Target, bacterial translation initiation factor IF-3: MATAKDVKETVNINERIRAREVRLIDDTGAQLGIVPTSDALRIAKERELDLVEVSPKAVPPVCKIMDYGKYKYQIAKKAQETKKKQTTIQVKEMKLGLKIEEHDLQFKLNHIKDFLKEGNKVKIIVMFRGREILHKDKGQQLAQKIMDNLKDLSNLEQQPKFDGRNIIMIFAPA

Starting minibinder, 79 residues: HPMTPEEKARALREYAQAMRLNQERFNERARAIRREMAEAAGDGDEEELEELEDDLYYLIGMHANNQEALLDAYGQVAQ

The predicted pose of the binder on its target:
């Protein structure tokens, strides 16, 4: 079982490559076949590039000649883009009336499912209007129906909670 | 220069296996990071959690880069 320390060791390059032979891809993408690691290192050094182990567990390991600085830059750029996406996850709101008709409910549930599949959280607001506030049991029944419908696509982040005029639920993608 | 049919077949198998082994290694390493993230979250250690999240994002980027290199190599041999 790998540890977090193991994952911080990201890639072996140049003299850190332990295998005696490697399958080598050069900097132009040409297939150089299986060569001694010493030969791969020599070729990389002659071209003022690095030997990078792109598949360490393969037998023989697969290595590619490339500019390691550029490789690190591309990885860091992709990592930053991934981090930015995670910090901009949206919470979509969907409002439902207590007396919603079945066809409209299914239409809205389909949209809720689309939001969840796109990686958004969904805040569902069941609105009580006028005397409907006297029938909290019907609101809870509707909330339970929604939870049952979404159970396979989502995690319930916030249980249905009455806030004085509405029942509010929050679902996160599964 | 041109590969023999046998060298081509071996290369295709080895690139395919390399991609599979990379995926298995990535899955194991990502799971380890996520396990430590859960522990950091439970301890309320937000600084360690953020560091682990950055490590996970870096691992994802590295995995994607390496798989692209292998897929490109596979495609060149298969042509």
């Amino acid at each position: 079982m790998a540890t977090a320390k193991d994952v911080k060791e990201t890639v072996n390059i140049n003299e850190r490559i332990r295998a005696r032979e490697v399958r080598l891809i050069d900097d132009t993408g040409a297939q150089l076949g299986i060569v001694p690691t010493s030969d791969a290192l020599r070729i990389a050094k002659e071209r003022e590039l690095d030997l990078v182990e792109v598949s360490p567990k393969a037998v023989p390991p697969v290595c590619k000649i490339m500019d390691y600085g550029k490789y690190k830059y591309q990885i860091a750029k992709k990592a930053q883009e991934t981090k930015k996406k995670q910090t901009t996850i949206q919470v979509k709101e969907m409002k439902l009336g207590l007396k919603i008709e079945e066809h409209d409910l299914q239409f809205k549930l389909n949209h809720i499912k689309d939001f969840l599949k796109e990686g958004n959280k969904v805040k569902i607001i069941v609105m009580f209007r006028g005397r409907e506030i006297l029938h909290k049991d019907k609101g809870q029944q509707l909330a339970q129906k929604i939870m049952d419908n979404l159970k396979d696509l989502s995690n319930l982040e916030q249980q249905p909670k009455f806030d004085g005029r509405n029942i509010i639920m929050i679902f996160a993608p599964a | 220069h041109p590969m023999t049919p046998e060298e081509k077949a071996r290369a295709l198998r080895e690139y395919a296996q390399a991609m599979r082994l990379n995926q298995e290694r990535f899955n194991e390493r990502a799971r380890a990071i996520r396990r430590e993230m859960a522990e950091a979250a439970g301890d309320g250690d937000e600084e360690e959690l953020e560091e682990l999240e950055d490590d996970l994002y870096y691992l994802i980027g590295m995995h994607a880069n390496n798989q692209e290199a292998l897929l490109d190599a596979y495609g060149q041999v298969a042509q």

The binder sets two helices against IF-3. Helix 1 runs past target Arg23 and the loop around target Lys57 toward the target's N-terminal residues. Helix 2 follows the target helix from Tyr71 to Gln86 and reaches the strands bearing target Ile25, Val54 and Val62. All structures and binding outcomes here are computed estimates, and none has been measured.

Each design is made from, and compared with, the best so far, called the reference. Residues belong to the binder unless marked as the target's.

The first design changes Ala11 to Leu and Arg35 to Met. Ala11 grazes target Arg23, and Arg35 hydrogen-bonds to the backbone of target Ala2. After both changes, the binder is predicted to bind far more loosely. No reliable bound arrangement emerges, so contacts cannot show which change is responsible.

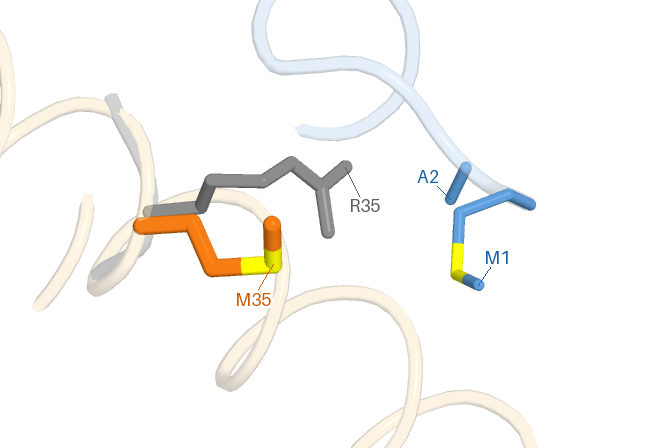
Arg35 to Met, overlaid on the reference pose near target Met1 and Ala2, with the old side chain gray, the new one orange and target residues blue. In every panel, a dashed line is a polar contact in that particular model; the text goes by what most predictions agree on, which may be fewer bonds.

Ala11, at the edge of target Arg23, next changes alone to Gln. This is expected to weaken the complex. Gln11 comes into no fuller contact, while Met3 loses its packing and Tyr15 its hydrogen bond with target Gln31. A larger side chain here may disturb the seating of helix 1.

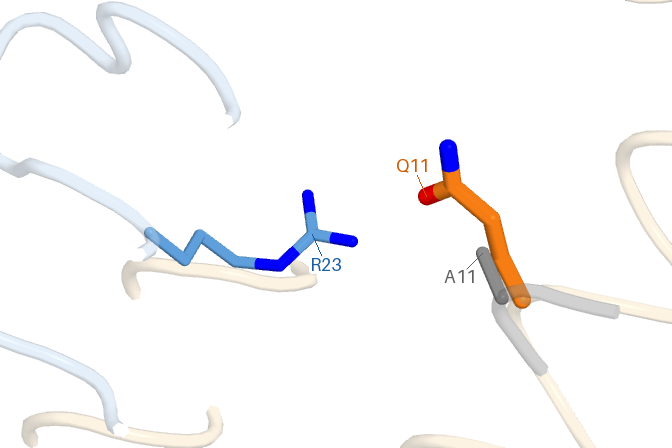
Ala11 to Gln beside target Arg23, with the old binder overlaid on the new pose.

Another design changes Ala32 to Arg and Leu52 to Phe. Ala32 rests against target Thr3, and Leu52 brushes target Ala4. The pair makes for a much worse predicted binder. The complex cannot be placed with confidence. Crowding near the target's N-terminus is plausible, but neither change is tested alone.

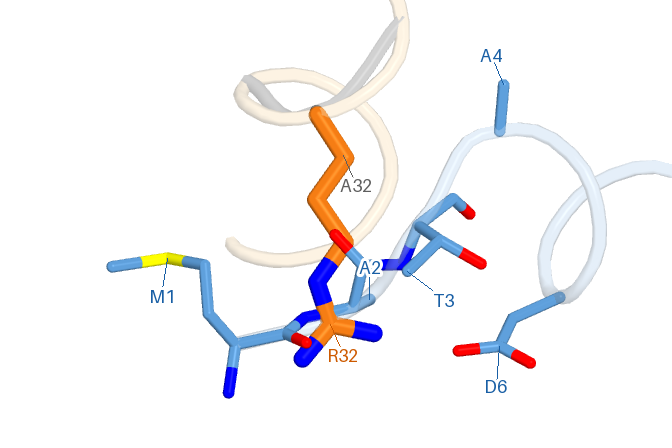
Ala32 to Arg, overlaid on the reference pose near target Ala2, Thr3, Ala4 and Asp6.

On helix 2, Tyr58 changes to Glu and Leu70 to Phe. Tyr58 lies against target Ile75, and Leu70 against target Ser55 and Val62. This binder is modelled to engage IF-3 far less tightly than the reference, still the starting design. Glu58 touches target Ile75 and Ala76, and Phe70 adds target Ile25 and Val54, but Tyr15 loses target Val62 and Met3 loses target Gln31. The new contacts may come at the expense of helix 1's fit.

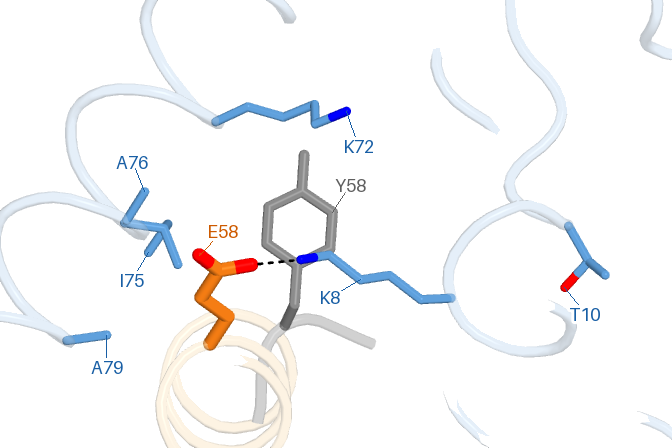
Tyr58 to Glu among target Lys8, Lys72, Ile75 and Ala76.

Glu14, which forms a salt bridge with target Arg23, changes to Asp. Predicted affinity improves, and this design becomes the reference. Asp14 keeps the bridge and also packs against the arginine, while Asp55 gains a salt bridge to target Lys8. A side chain one carbon shorter probably fits more snugly beside target Arg23.

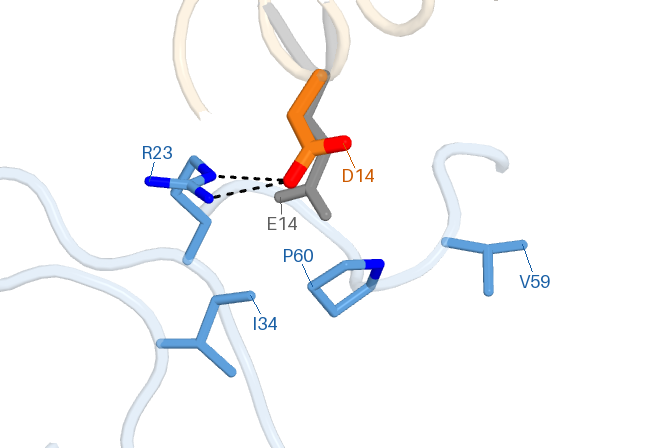
Glu14 to Asp near target Arg23, Ile34 and Pro60, with the old binder overlaid on the new pose.

Asp14, packed and charge-paired with target Arg23, then changes to Ile. For predicted binding this is inconsequential, and Asp14 stays. Ile14 cannot form the bridge but lies against target Arg23 and Pro60, and Tyr15 gains a hydrogen bond to that arginine. These contacts seem to make up for the lost charge pair.

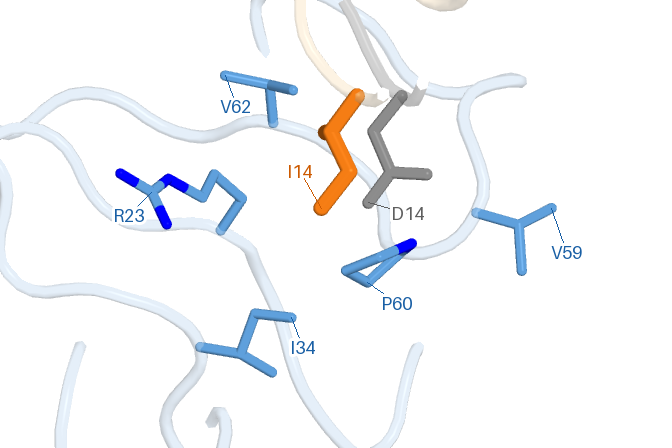
Asp14 to Ile near target Arg23, Val59, Pro60 and Val62.

The next design changes Met19 to His and Gln76 to Ser. Met19 sits against target Phe107 and His111, while Gln76 skims target Gly29 and Gln31. After these changes, the binder is expected to hold much more loosely. His19 has no lasting contact, Ser76 only grazes target Gln31, and the binder shifts, costing Asp14 its packing on target Arg23. The shift may explain the loss, though it cannot be assigned to either change.

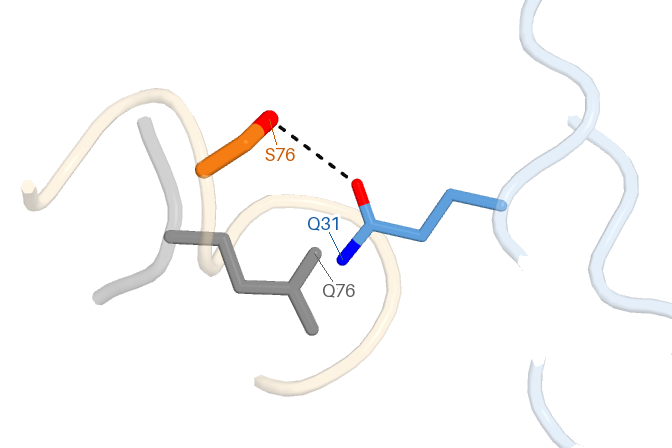
Gln76 to Ser beside target Gln31, with the old binder overlaid on the new pose.

Leu21 to Val comes together with Asp55 to Ser. Leu21 contacts target Lys57, while Asp55 touches target Ala4 and pairs with target Lys8. The combination is expected to strengthen the complex, and both changes join Asp14 in the reference. Val21 and Ser55 keep the same packing partners, the salt bridge goes, and Gln17 gains contact with target Ala58. Smaller side chains may let the helices settle better, but their separate effects are unknown.

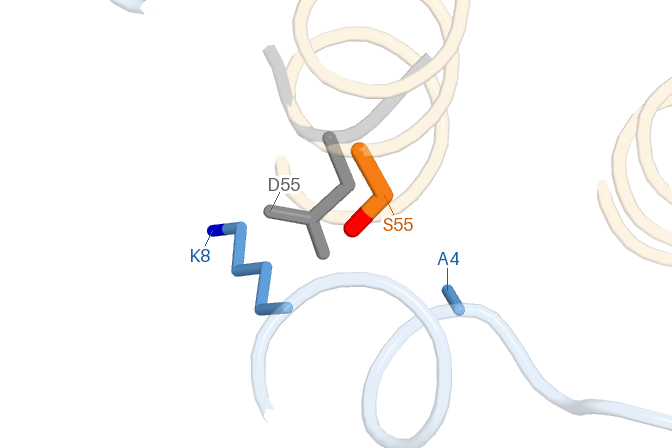
Asp55 to Ser beside target Ala4 and Lys8.

Tyr15 changes to Gln. The tyrosine lies across target Arg23, Ile25, Gln31 and Val62, and hydrogen-bonds to that glutamine. The change makes for a far worse binder in the prediction. Gln15 holds no steady contact, and Met3 also leaves target Gln31. A flexible polar side chain apparently cannot replace a broad aromatic ring on this partly hydrophobic patch.

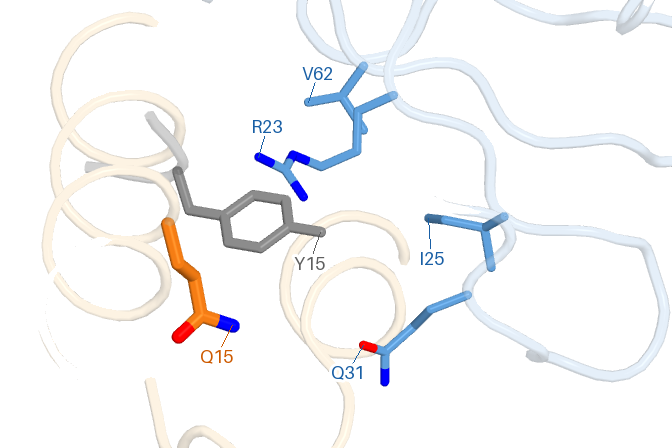
Tyr15 to Gln among target Arg23, Ile25, Gln31 and Val62.

Arg25 to Tyr is paired with Ala69 to Ile. Arg25 rests on target Lys57, and Ala69 scarcely reaches target Ile25 and Lys64. The binder bearing both is predicted to engage IF-3 more tightly, and becomes the reference. Tyr25 stays on target Lys57, and Ile69 packs against target Val54 and Lys64, although Met19 loses its contacts. Filling space over the strands could help, as could removing a positive charge beside a lysine.

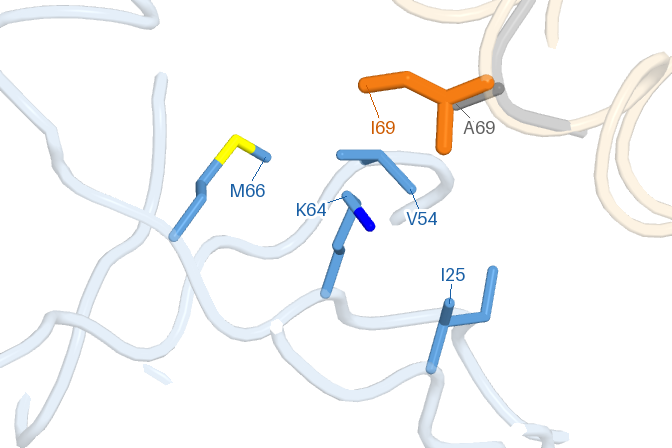
Ala69 to Ile among target Ile25, Val54, Lys64 and Met66.

Tyr58 to Glu returns, now with Asn65 to Phe. Here Tyr58 contacts target Val7, Lys8 and Ile75, and Asn65 contacts target Ile75 and Lys78. Computed affinity is roughly conserved, and the reference stands. Glu58 makes only glancing contacts, while Phe65 lies along target Tyr71, Gln74 and Lys78. This casts suspicion on Phe70 in the earlier pairing, although Phe65 or the altered background could be masking a cost of Glu58.

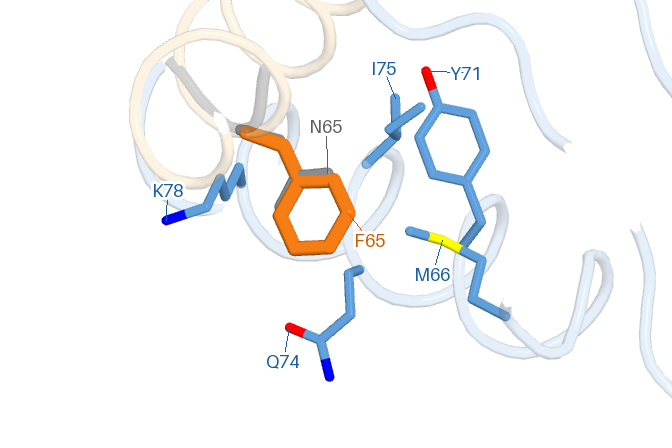
Asn65 to Phe near target Tyr71, Gln74, Ile75 and Lys78, with the old binder overlaid on the new pose.

Glu36 changes to Trp and Ile60 to Ala. Glu36 touches target Met1, and Ile60 touches target Thr82. The pair makes little difference to predicted binding and is not kept. Trp36 reaches target Val7, while Ala60 has no stable partner. A gain and a loss may cancel, or both positions may matter little.

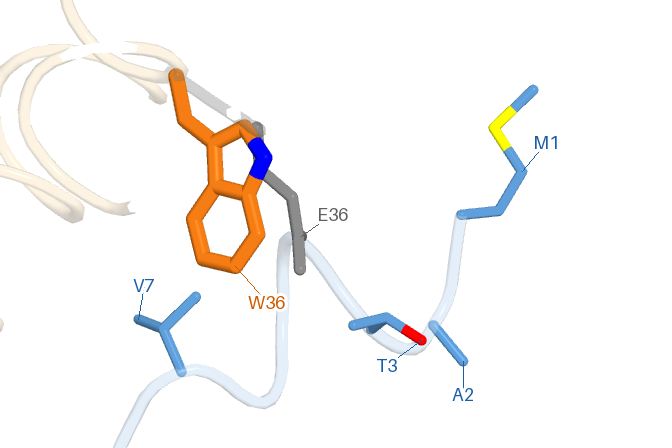
Glu36 to Trp near target Met1, Ala2, Thr3 and Val7.

Another design changes Arg29 to Lys and Glu51 to Ser. Arg29 hydrogen-bonds to target Thr10, whereas Glu51 has no steady partner in the reference. After both changes, the binder is predicted to bind about as before, so neither is retained. Neither new residue holds a lasting contact, which suggests that the hydrogen bond is dispensable.

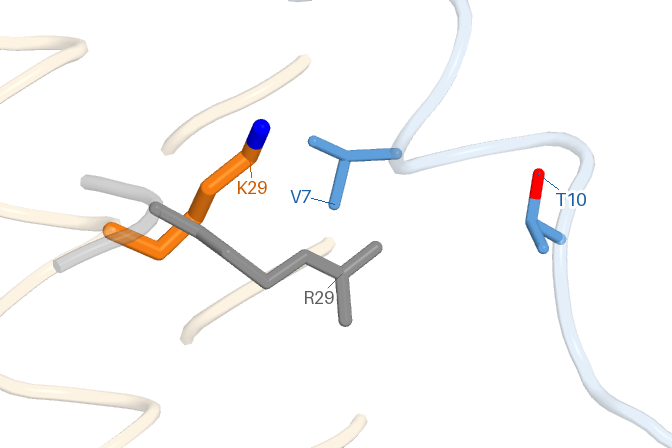
Arg29 to Lys beside target Val7 and Thr10.

Ala18 to Ser comes with Glu36 to His. Ala18 hydrogen-bonds through its backbone to target Ser55, and Glu36 rests on target Met1. The changes are expected to leave the complex about as stable, and the reference stays. His36 contacts target Val7, and Ser18 keeps the hydrogen bond, presumably because a backbone interaction survives a small side-chain swap.

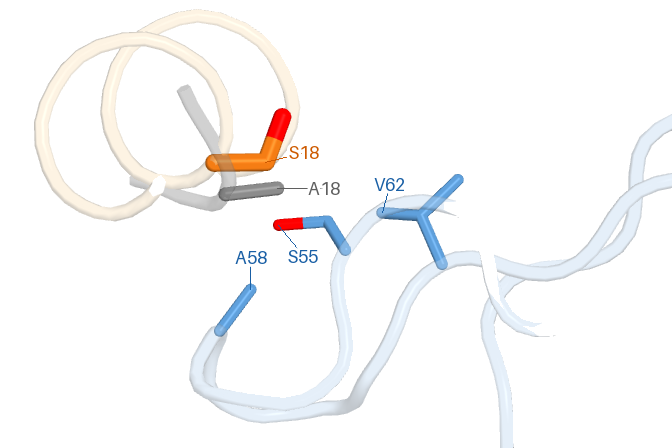
Ala18 to Ser near target Ser55, Ala58 and Val62.

Met3 changes to Arg and Leu52 to Val. Met3, in the binder's opening loop, touches target Gln31, and Leu52 now touches target Ala2. This binder is modelled to engage about as tightly as the reference and does not replace it. Arg3 loses the contact, His1 gains a backbone hydrogen bond with target Gln31, and Val52 meets target Ala4. The loss of Met3's contact in earlier designs may therefore be a symptom of poor fit more than a cause.

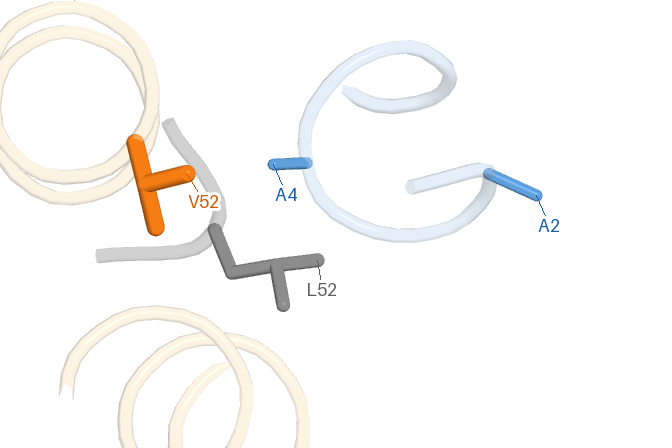
Leu52 to Val beside target Ala2 and Ala4.

Leu52, against target Ala2, changes alone to Lys. Predicted affinity is essentially conserved, and Leu52 stays. Lys52 hydrogen-bonds to the backbone of the same alanine, suggesting that a polar contact can stand in for a nonpolar one here.

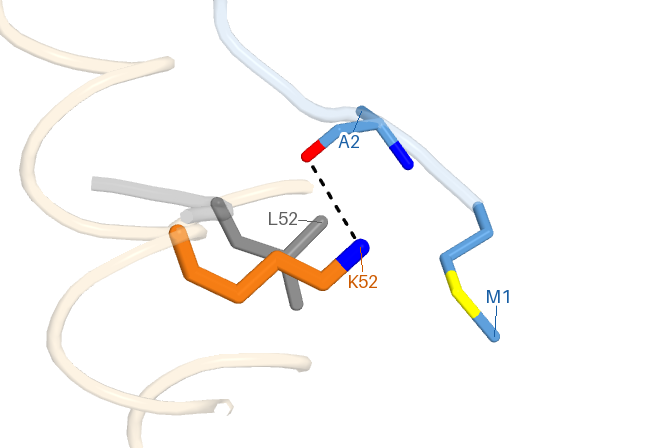
Leu52 to Lys beside target Met1 and Ala2.

The best design overall carries Glu14 to Asp, Leu21 to Val, Arg25 to Tyr, Asp55 to Ser and Ala69 to Ile. It ranks far above the start in predicted binding, and its interface is modelled with confidence.

Its sequence: HPMTPEEKARALRDYAQAMRVNQEYFNERARAIRREMAEAAGDGDEEELEELEDSLYYLIGMHANNQEILLDAYGQVAQ

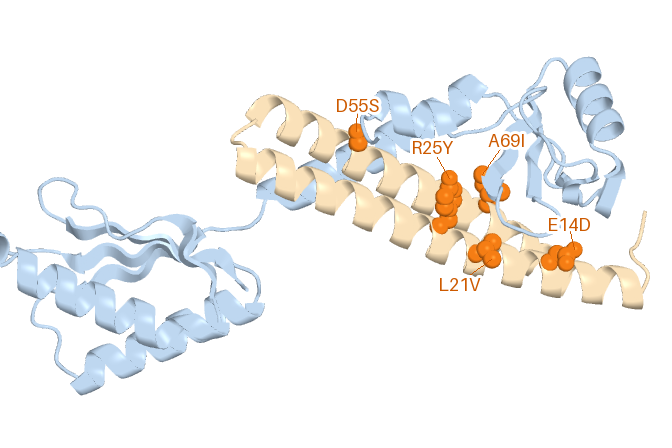
The whole final complex, with the target pale blue, the binder pale orange and side chains that differ from the start as orange spheres.

Against IF-3, the predictions favor a binder that covers the strand surface around target Arg23, Ile25, Val54 and Val62. The clearest preference is for the aromatic Tyr15. Beside it, position 14 does best with a compact side chain that packs against target Arg23, either Asp or Ile, and position 11 with a small Ala. Val21 with Ser55, and Tyr25 with Ile69, are favored as pairs. The modelled interface also rests on residues never varied: Asn22 and Asn66 hydrogen-bond to the backbone of target Val54, Tyr57 lies along the target helix, and Asp54 and Glu68 pair with target Lys83 and Lys78.

Positions 3, 29, 36, 51 and 52 each tolerate at least one replacement. The predictions argue against Gln at 11 or 15, and against four combinations whose members are not tested singly: Leu11 with Met35, Arg32 with Phe52, Glu58 with Phe70, and His19 with Ser76. Added bulk appears acceptable only where it leaves helix 1 seated beside target Arg23 and Gln31.